Mutations at a modelled nanobody interface with a Spo0A homolog

The target is the stage 0 sporulation protein A homolog from Bacillota, possibly a single domain of it.

Target sequence: MKILLFDDHRIFGESLSKLLEDWDAISICHYVSNETEFWNILSVDEWDIVLLDVNLRDQSKNSGIDLIEKIYNKKPKTKVAMLSSYDMPVYRQEALKRGAVSYIDKSASADELVKKLTAISKGHKSTTPPLLDPLTDREAEIIKAIGTGKTKHEIAQELYISERTLYNHIQSIYDKLGAKNAIEAYNKAIALGYITPLI

Starting nanobody, numbered sequentially along the chain: EVQLVESGGGLVQAGGSLGLSCSASGLTFSESSMGWYRQAPGKQREFVARIRYKGKIDYADTVKGRFTISRDNAKNTVYLQMNSLKPEDTAVYYCSSLGKGSGIYWGQGTLVTVSS

Predicted structure:
């Protein structure tokens, strides 16, 4: 199978691609470190699997997840598998909804990774239970804003809602997350992937 | 600056043979995966053959058993020996290189015409 690895962390990408190429099942694993080179290589060859890092642009951005649909538009036969240091349920669910066939932890051994890639090449896909009672887009905006230290007055102003409406959203967030206060809600939102940690 | 220069293209009769070569400069050849692609008039560029820096070789199914890729790291040169040529092999043949963490580099191409 032919694998294209896109990860902006050069030492990891170079090491993983070398390691994967030692398996007979993998005819080539080519590593690219930036999006321009990724699109150039994707367009001129046929790849069985794109291994795609979730956090391509540093920090809390979901730039890898944003690429899934663009890759399928260009190469509908190529399978996209996400590769991440964090298994956050919100990120995993979003990636699978956009058409990723798997969401793989970077802590996996080379043997485990090759077994997963082989299964993907044979048509297996990851199944994941849906989130129970997910936050709405508005609720996700609010929990992020609380984390920045804005007051309830400031948040209500920015979202063009009353403070009463904001209170109702906050209570819904607490109920959905099973949280008793803002600190607990914020920590659970991080653990689920609604808020990306700064590190 | 990476430069890839193909040579050996020309006109050949069906069933004949032709050898292509590609000289590479401006790269670390021993660490590069070298390959050949081709583009027929009105078609997309397609993969022909690759020889990886570790020596593993891949061929397109359409050329298996007829074409042979090889490399000489001392001369920074990759070769494509084409035997049992068919009119369908008529194309511009491009040398390519893939370095680690880099994109693909292309030569200018050499025309191969196979007459029936």
């Amino acid at each position: 199978m032919k694998i294209l690895l896109f990860d902006d962390h050069r030492i990891f990408g170079e090491s993983l691609s070398k390691l994967l190429e030692d398996w007979d099942a993998i005819s080539i694993c080519h590593y690219v470190s930036n999006e321009t080179e990724f699109w150039n290589i994707l367009s001129v060859d046929e790849w069985d699997i794109v291994l795609l890092d979730v956090n391509l642009r540093d920090q809390s951005k979901n730039s890898g997840i944003d690429l899934i649909e663009k890759i399928y538009n260009k190469k509908p036969k190529t399978k996209v598998a996400m590769l991440s240091s964090y298994d956050m349920p919100v990120y995993r669910q979003e990636a699978l909804k956009r058409g990723a066939v798997s969401y793989i932890d970077k802590s996996a051994s080379a043997d485990e990774l090759v077994k997963k890639l082989t299964a993907i090449s044979k048509g297996h896909k990851s199944t994941t239970p849906p989130l129970l009672d997910p936050l709405t887009d508005r609720e996700a905006e609010i929990i992020k804003a609380i984390g920045t230290g804005k007051t309830k007055h400031e948040i209500a102003q920015e979202l063009y809602i009353s403070e009463r409406t904001l209170y109702n959203h906050i209570q819904s967030i607490y109920d959905k997350l099973g949280a008793k206060n803002a600190i607990e809600a914020y920590n659970k939102a991080i653990a689920l992937g609604y808020i990306t940690p700064l590190i | 600056e990476v430069q890839l220069v193909e040579s050996g293209g020309g006109l050949v009769q069906a069933g004949g043979s032709l050898g292509l070569s590609c000289s590479a400069s401006g790269l670390t050849f021993s660490e590069s995966s070298m390959g050949w692609y081709r583009q027929a008039p009105g078609k997309q560029r397609e993969f022909v053959a690759r020889i990886r820096y570790k020596g593993k070789i891949d061929y397109a199914d359409t050329v298996k058993g007829r074409f042979t890729i090889s490399r000489d790291n001392a001369k920074n040169t990759v070769y494509l020996q084409m035997n049992s040529l068919k009119p369908e092999d008529t194309a511009v043949y491009y040398c390519s290189s893939l370095g680690k963490g880099s994109g693909i580099y292309w030569g200018q191409g050499t025309l191969v015409t196979v007459s029936s």

Every structure and outcome here comes from computational prediction, and none has been measured in the laboratory.

For predicted binding to the target, G99K is beneficial. The starting nanobody has no reliable placement, whereas the mutant settles with its CDR3 loop beside a target strand. The new Lys99 only grazes the target's His30, too little to explain the gain, though replacing a flexible glycine may steady the loop. G99K becomes the running best.

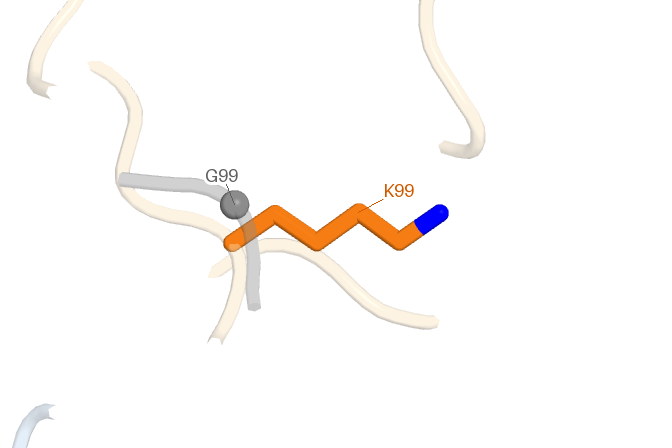
G99K, with no target residue near enough to draw; close-ups show the old side chain in gray, the new one in orange and target residues in blue. Here and below, any dashes link polar atoms that lie close in one sampled model; the text counts only contacts that most of the models share.

The Y53F/L98I mutant is predicted to associate far less readily than the running best, and its placement becomes uncertain. Beforehand, Tyr53 in CDR2 brushes the target's Lys18 and Glu21, while Leu98 in CDR3 rests against the target's His30. One mutation removes a hydroxyl and the other moves a branch nearer the backbone, and their effects cannot be separated.

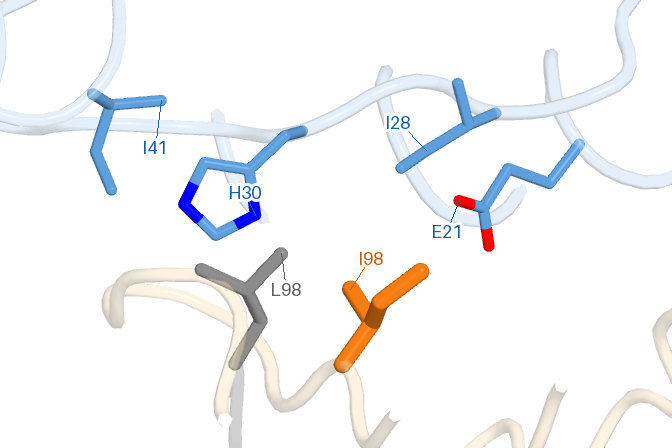
L98I with target residues Glu21, Ile28, His30 and Ile41.

Versus the running best, L98I/G101D is predicted to bind far worse, again without a dependable pose. The binder's Gly101 had hydrogen-bonded through its backbone to the target's Arg10 and to the backbone of Tyr31. Aspartate could disturb that close approach, but L98I recurs here and may share the blame.

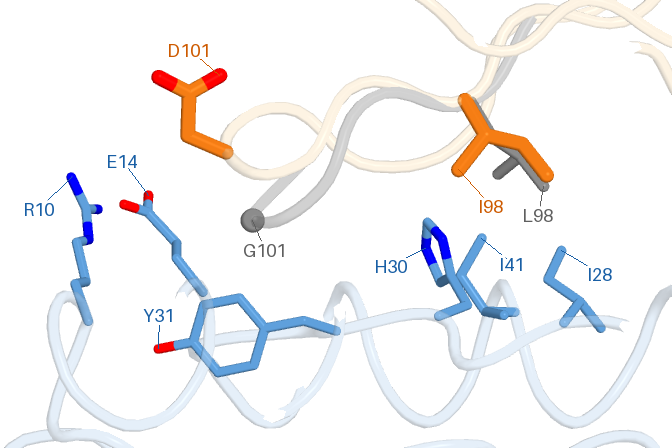
G101D/L98I with target residues Arg10, Glu14, Ile28, His30, Tyr31 and Ile41.

D58S is strongly detrimental to modelled binding, leaving no trustworthy arrangement of the chains. Asp58 in CDR2 had only skimmed Ser27 in a target loop, so its contacts do not account for the loss. Its carboxylate may instead help organize the nanobody itself.

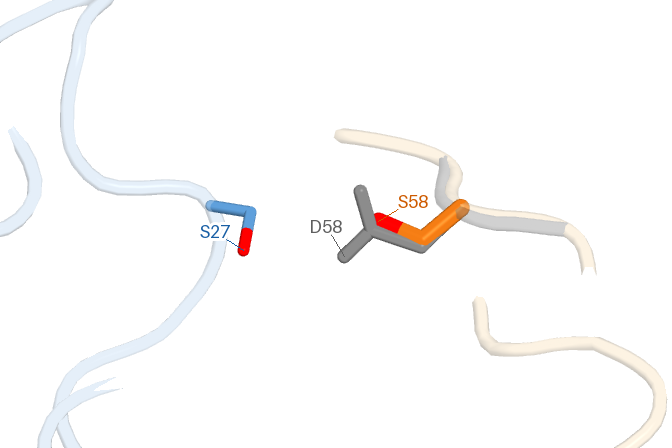
D58S, laid onto the earlier design's pose, with the target's Ser27.

The R50Y/D58T mutant is expected to associate much less readily than the running best, and it too cannot be placed with confidence. Arg50 in CDR2 had lain against the target's Ile28 and formed a salt bridge with Asp45, a pairing that uncharged tyrosine cannot reproduce. However, replacing Asp58 has already proved damaging alone, so the cost of losing the arginine is unknown.

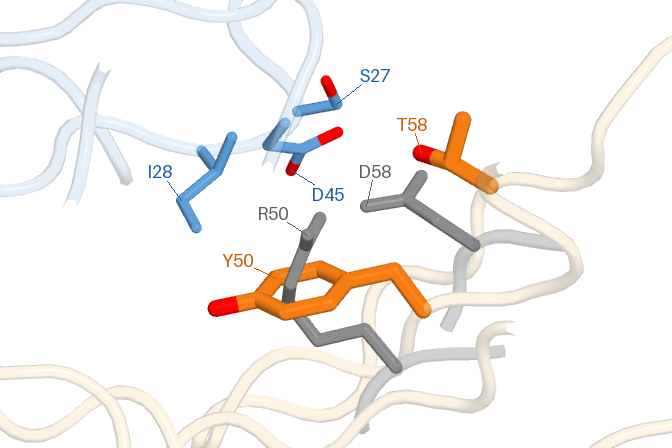
R50Y/D58T with target residues Ser27, Ile28 and Asp45.

Against the running best, Y53K is computed to bind far worse, with no settled pose. A lysine here could be repelled by the target's Lys18, but it could equally pair with Glu21. The tyrosine's faint contacts with those residues offer no clear explanation.

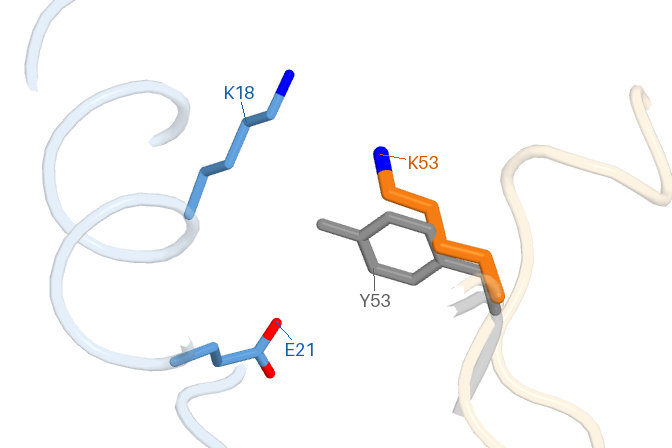
Y53K with target residues Lys18 and Glu21.

For predicted binding, K100Q is beneficial. Lys100 in CDR3 lay along the target's helical Ser17 and Lys18, formed a salt bridge with Glu21 and hydrogen-bonded to the backbone of Cys29. Gln100 gives up the salt bridge, keeps the Lys18 and Cys29 contacts, and adds hydrogen bonds to Ser17 and the Tyr31 backbone. An amide both donates and accepts hydrogen bonds, which plausibly suits this space between helix and strand. The binder's Lys56 also shifts its hydrogen bond from the backbone of the target's Asp24 to that of Trp23. K100Q joins G99K in the running best.

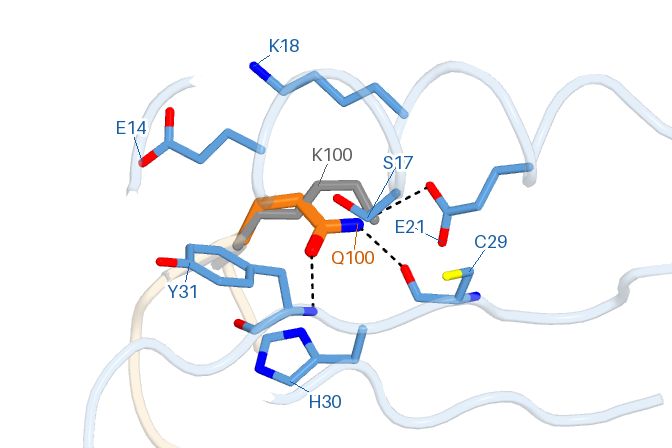
K100Q with target residues Glu14, Ser17, Lys18, Glu21, Cys29, His30 and Tyr31.

The L98A/G103H mutant is predicted to associate far less readily than the running best. Alanine retains only a trace of Leu98's packing against the target's His30. Also in CDR3, the backbone hydrogen bond from Gly103 to the target's Glu37 gives way to side-chain bonding and packing by histidine. Lost nonpolar contact or the loss of a flexible glycine could each outweigh these additions.

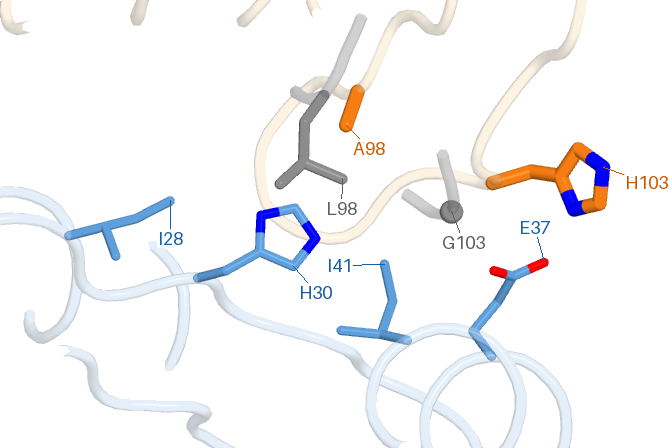
G103H/L98A with target residues Ile28, His30, Glu37 and Ile41.

Versus the running best, G101R is expected to bind far worse, and the pose becomes unreliable. Gly101 had paired backbone to backbone with the target's Tyr31, as neighboring strands do in a sheet. A long arginine probably fits poorly where the main chains come so close.

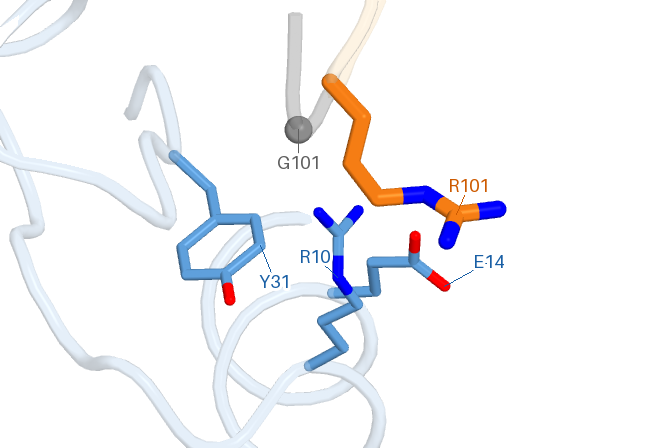
G101R with target residues Arg10, Glu14 and Tyr31.

I104L is detrimental to computed binding. Ile104 in CDR3 sits against Ile41 on a target helix, whereas leucine meets Val44 instead. The two side chains are equally large and similarly hydrophobic, so their shape seems to matter at this patch.

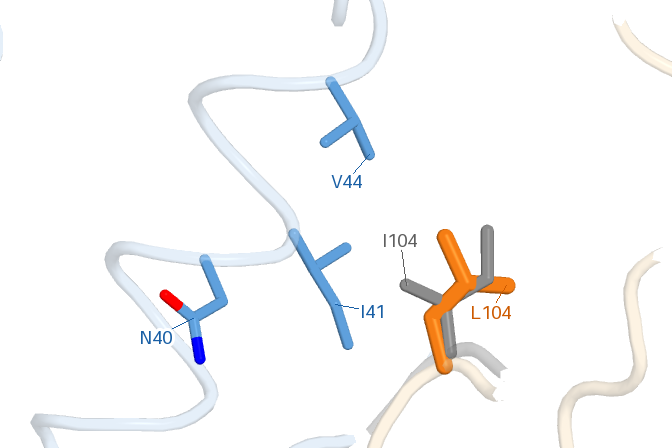
I104L with target residues Asn40, Ile41 and Val44.

The G101S mutant is modelled as associating less readily than the running best. Serine preserves the backbone pairing with the target's Tyr31, contacts that residue and Glu14, and hydrogen-bonds to Glu14. The binder's Arg52 also gains a hydrogen bond to the target's Glu21 backbone. These extra contacts do not explain a decline, which may reflect a backbone conformation most comfortable for glycine.

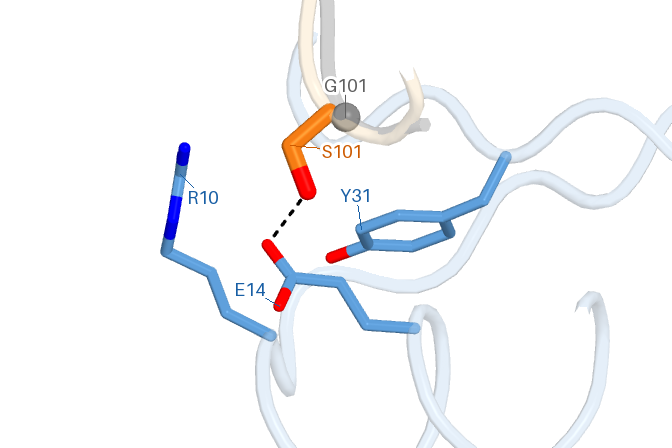
G101S with target residues Arg10, Glu14 and Tyr31.

Relative to the running best, Y53S/I104L is predicted to bind far worse. Ser53 has no lasting contact with the target, and Leu104 only skims its Glu37, Ile41 and Val44. The binder also loses Lys56's hydrogen bond to Trp23 and Gln100's packing against Lys18. Its Arg50 leaves the like charge of the target's Lys2, evidently without making up the loss. The decline exceeds that of I104L alone, suggesting that Y53S adds to it.

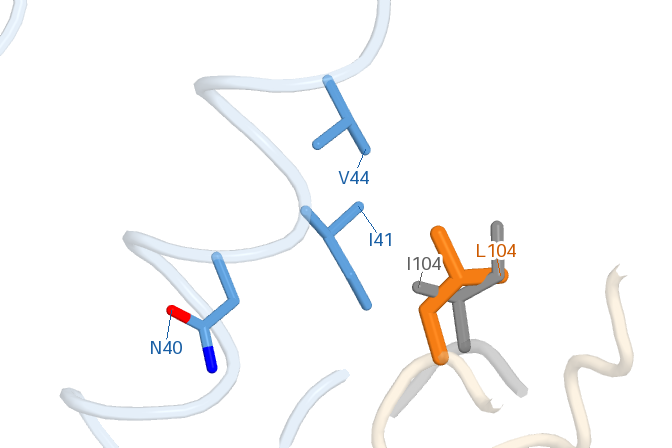
I104L with target residues Asn40, Ile41 and Val44.

For modelled binding, R52K/I104S is detrimental. In CDR2, Lys52 keeps the arginine's salt bridge with the target's Glu21 and bonds to the Ser27 backbone, but no longer leans on Ile28. The small, polar Ser104 hardly reaches Ile41 and Val44. The binder's framework Tyr37 gains contact with the target's Asp45, while Lys56 loses its bond to Trp23. Both mutations surrender hydrophobic packing, and either could be responsible.

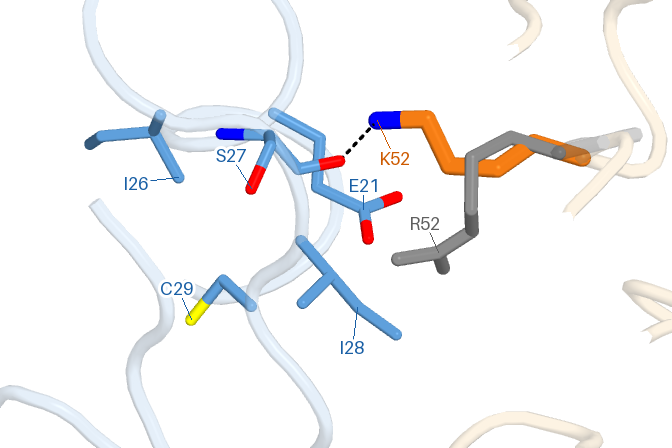
R52K with target residues Glu21, Ile26, Ser27, Ile28 and Cys29.

The Q100H mutant is expected to associate less readily than the running best. Histidine hydrogen-bonds to the target's Ser17 and Glu21 and stays against Lys18, but loses glutamine's bonds to the Cys29 and Tyr31 backbone. New contacts from the binder's Arg52 to Glu21 and Asp58 to Ser27 do not compensate. Together with the lysine result, this suggests that position 100 does best when it ties the helix firmly to the strand.

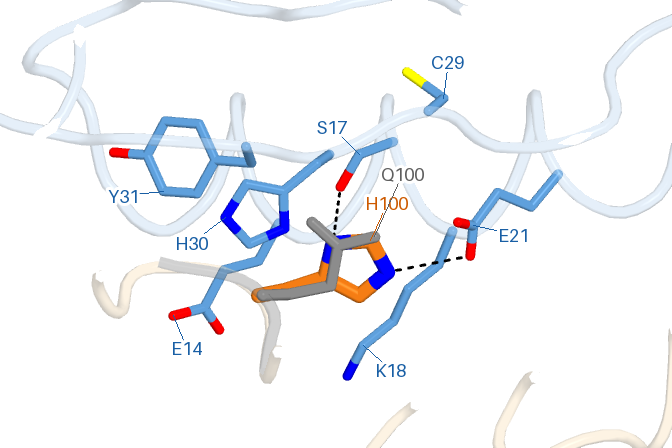
Q100H with target residues Glu14, Ser17, Lys18, Glu21, Cys29, His30 and Tyr31.

Versus the running best, G101L is computed to bind far worse. The nanobody adopts a different pose, in which Leu101 meets the target's Leu16, Lys106, Ala108, Ser109 and Leu113 instead of pairing with Tyr31. As with arginine, the original site appears unable to accommodate a bulky side chain.

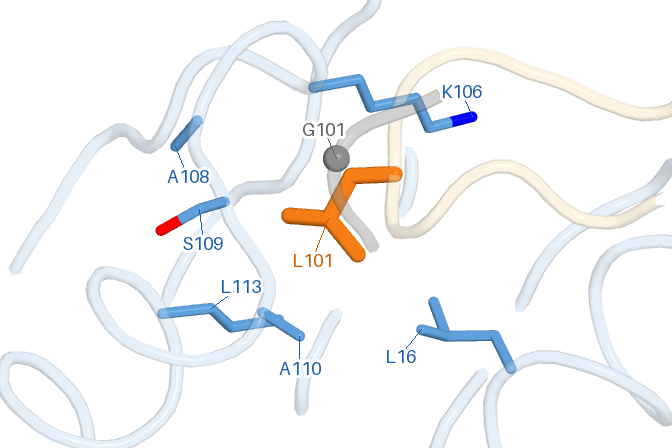
G101L, with the old binder laid onto the new pose, beside target residues Leu16, Lys106, Ala108, Ser109, Ala110 and Leu113.

For predicted binding, R52L/L98M is beneficial. Leu52 trades the salt bridge with the target's Glu21 for packing against it, and keeps the contact with Ile28. Met98 lies against His30 as leucine did, and its flexible chain may fit more easily. The binder's Arg50 also moves away from the positive charge of the target's Lys2. Neither mutation can be credited alone, and both enter the running best.

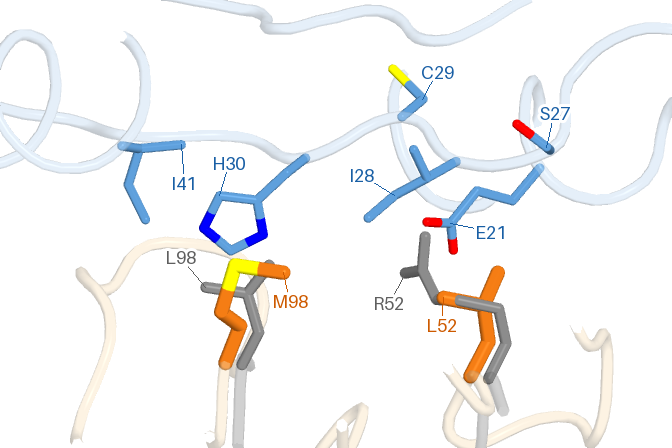
R52L/L98M with target residues Glu21, Ser27, Ile28, Cys29, His30 and Ile41.

The Y53P/S102G mutant is predicted to associate about as readily as the running best, which stays unchanged. Pro53 makes no persistent target contact. In CDR3, Gly102 keeps serine's hydrogen bond to the target's His30, since that bond comes from the binder's backbone, and Gly101 gains one to the target's Ser33. Tyrosine is thus dispensable at position 53 in this setting, although the contacts do not reveal why proline is tolerated when lysine and serine were not.

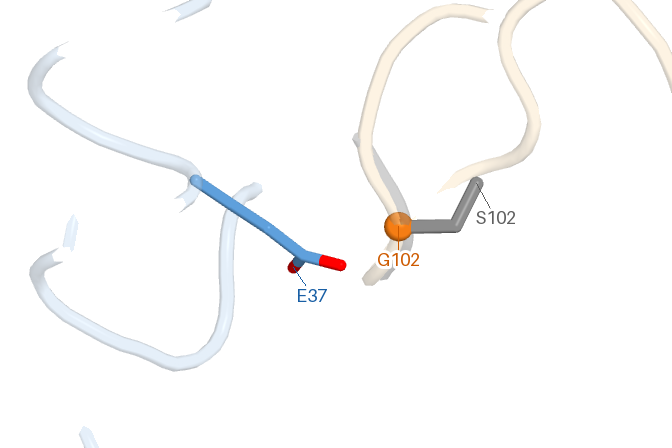
S102G with the target's Glu37.

Compared with the running best, L52H/I104L is expected to bind far worse. His52 still lies against the target's Glu21 and Ile28 and adds a hydrogen bond to Glu21, while Leu104 maintains contact with Ile41. The binder's Tyr53 and Lys54 gain hydrogen bonds to Glu21 and the Lys18 backbone, respectively. The contacts leave this loss unexplained, though I104L was already unfavorable alone and a polar ring may suit Ile28 less well than leucine.

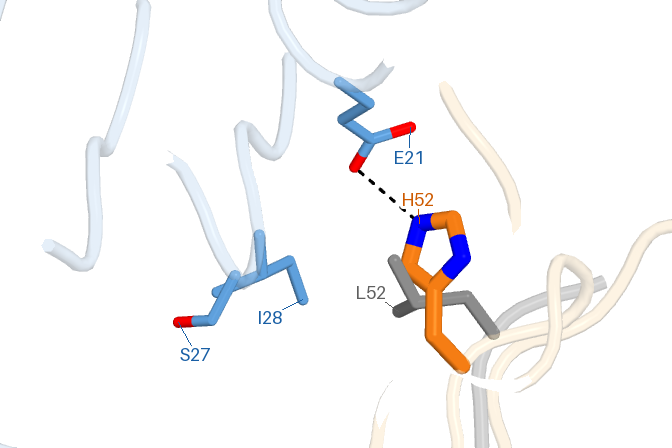
L52H with target residues Glu21, Ser27 and Ile28.

The best design overall carries R52L/L98M/G99K/K100Q. It has a confidently modelled interface and is predicted to bind far better than the starting nanobody.

Final sequence: EVQLVESGGGLVQAGGSLGLSCSASGLTFSESSMGWYRQAPGKQREFVARILYKGKIDYADTVKGRFTISRDNAKNTVYLQMNSLKPEDTAVYYCSSMKQGSGIYWGQGTLVTVSS

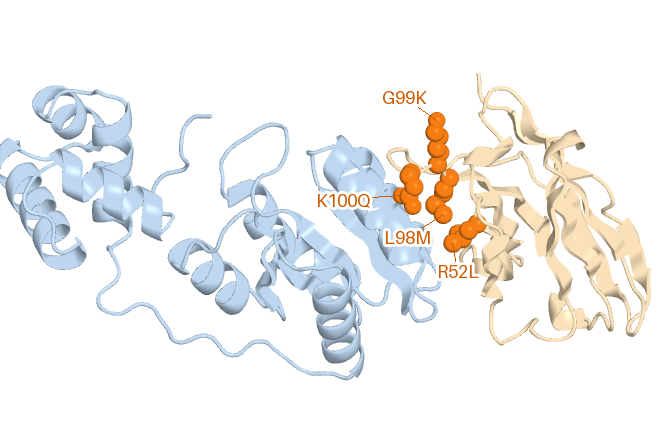
The whole final complex, with the target in pale blue, the binder in pale orange and the side chains that differ from the start as orange spheres.

The predictions favor a binder whose CDR3 follows the target strand from Cys29 to Tyr31. Glutamine at position 100 links that backbone to the target's Ser17, Lys18 and Glu21. Glycine at 101 pairs with Tyr31, and the backbone at 102 bonds to His30. Lysine is preferred to glycine at 99, despite little direct contact. On either side, the models favor well-fitting hydrophobic residues, with Met98 against the target's His30, Ile104 against Ile41 and framework Trp106 against Val44.

In CDR2, the favored arrangement places Leu52 against the target's Glu21 and Ile28, with salt bridges from Arg50 to Asp45 and from Lys54 to Asp22. The binder's Lys56 bonds to the backbone of the target's Glu21, Trp23 and Ile26, and Asp58 rests against Ser27. The predictions argue against any side chain at 101, especially a bulky one, and against replacing Asp58 or Ile104, putting lysine at 53 or histidine at 100. Isoleucine and alanine at 98 are also suspect, though seen only alongside other mutations. Here, a good fit along the strand appears to count for more than additional polar contacts.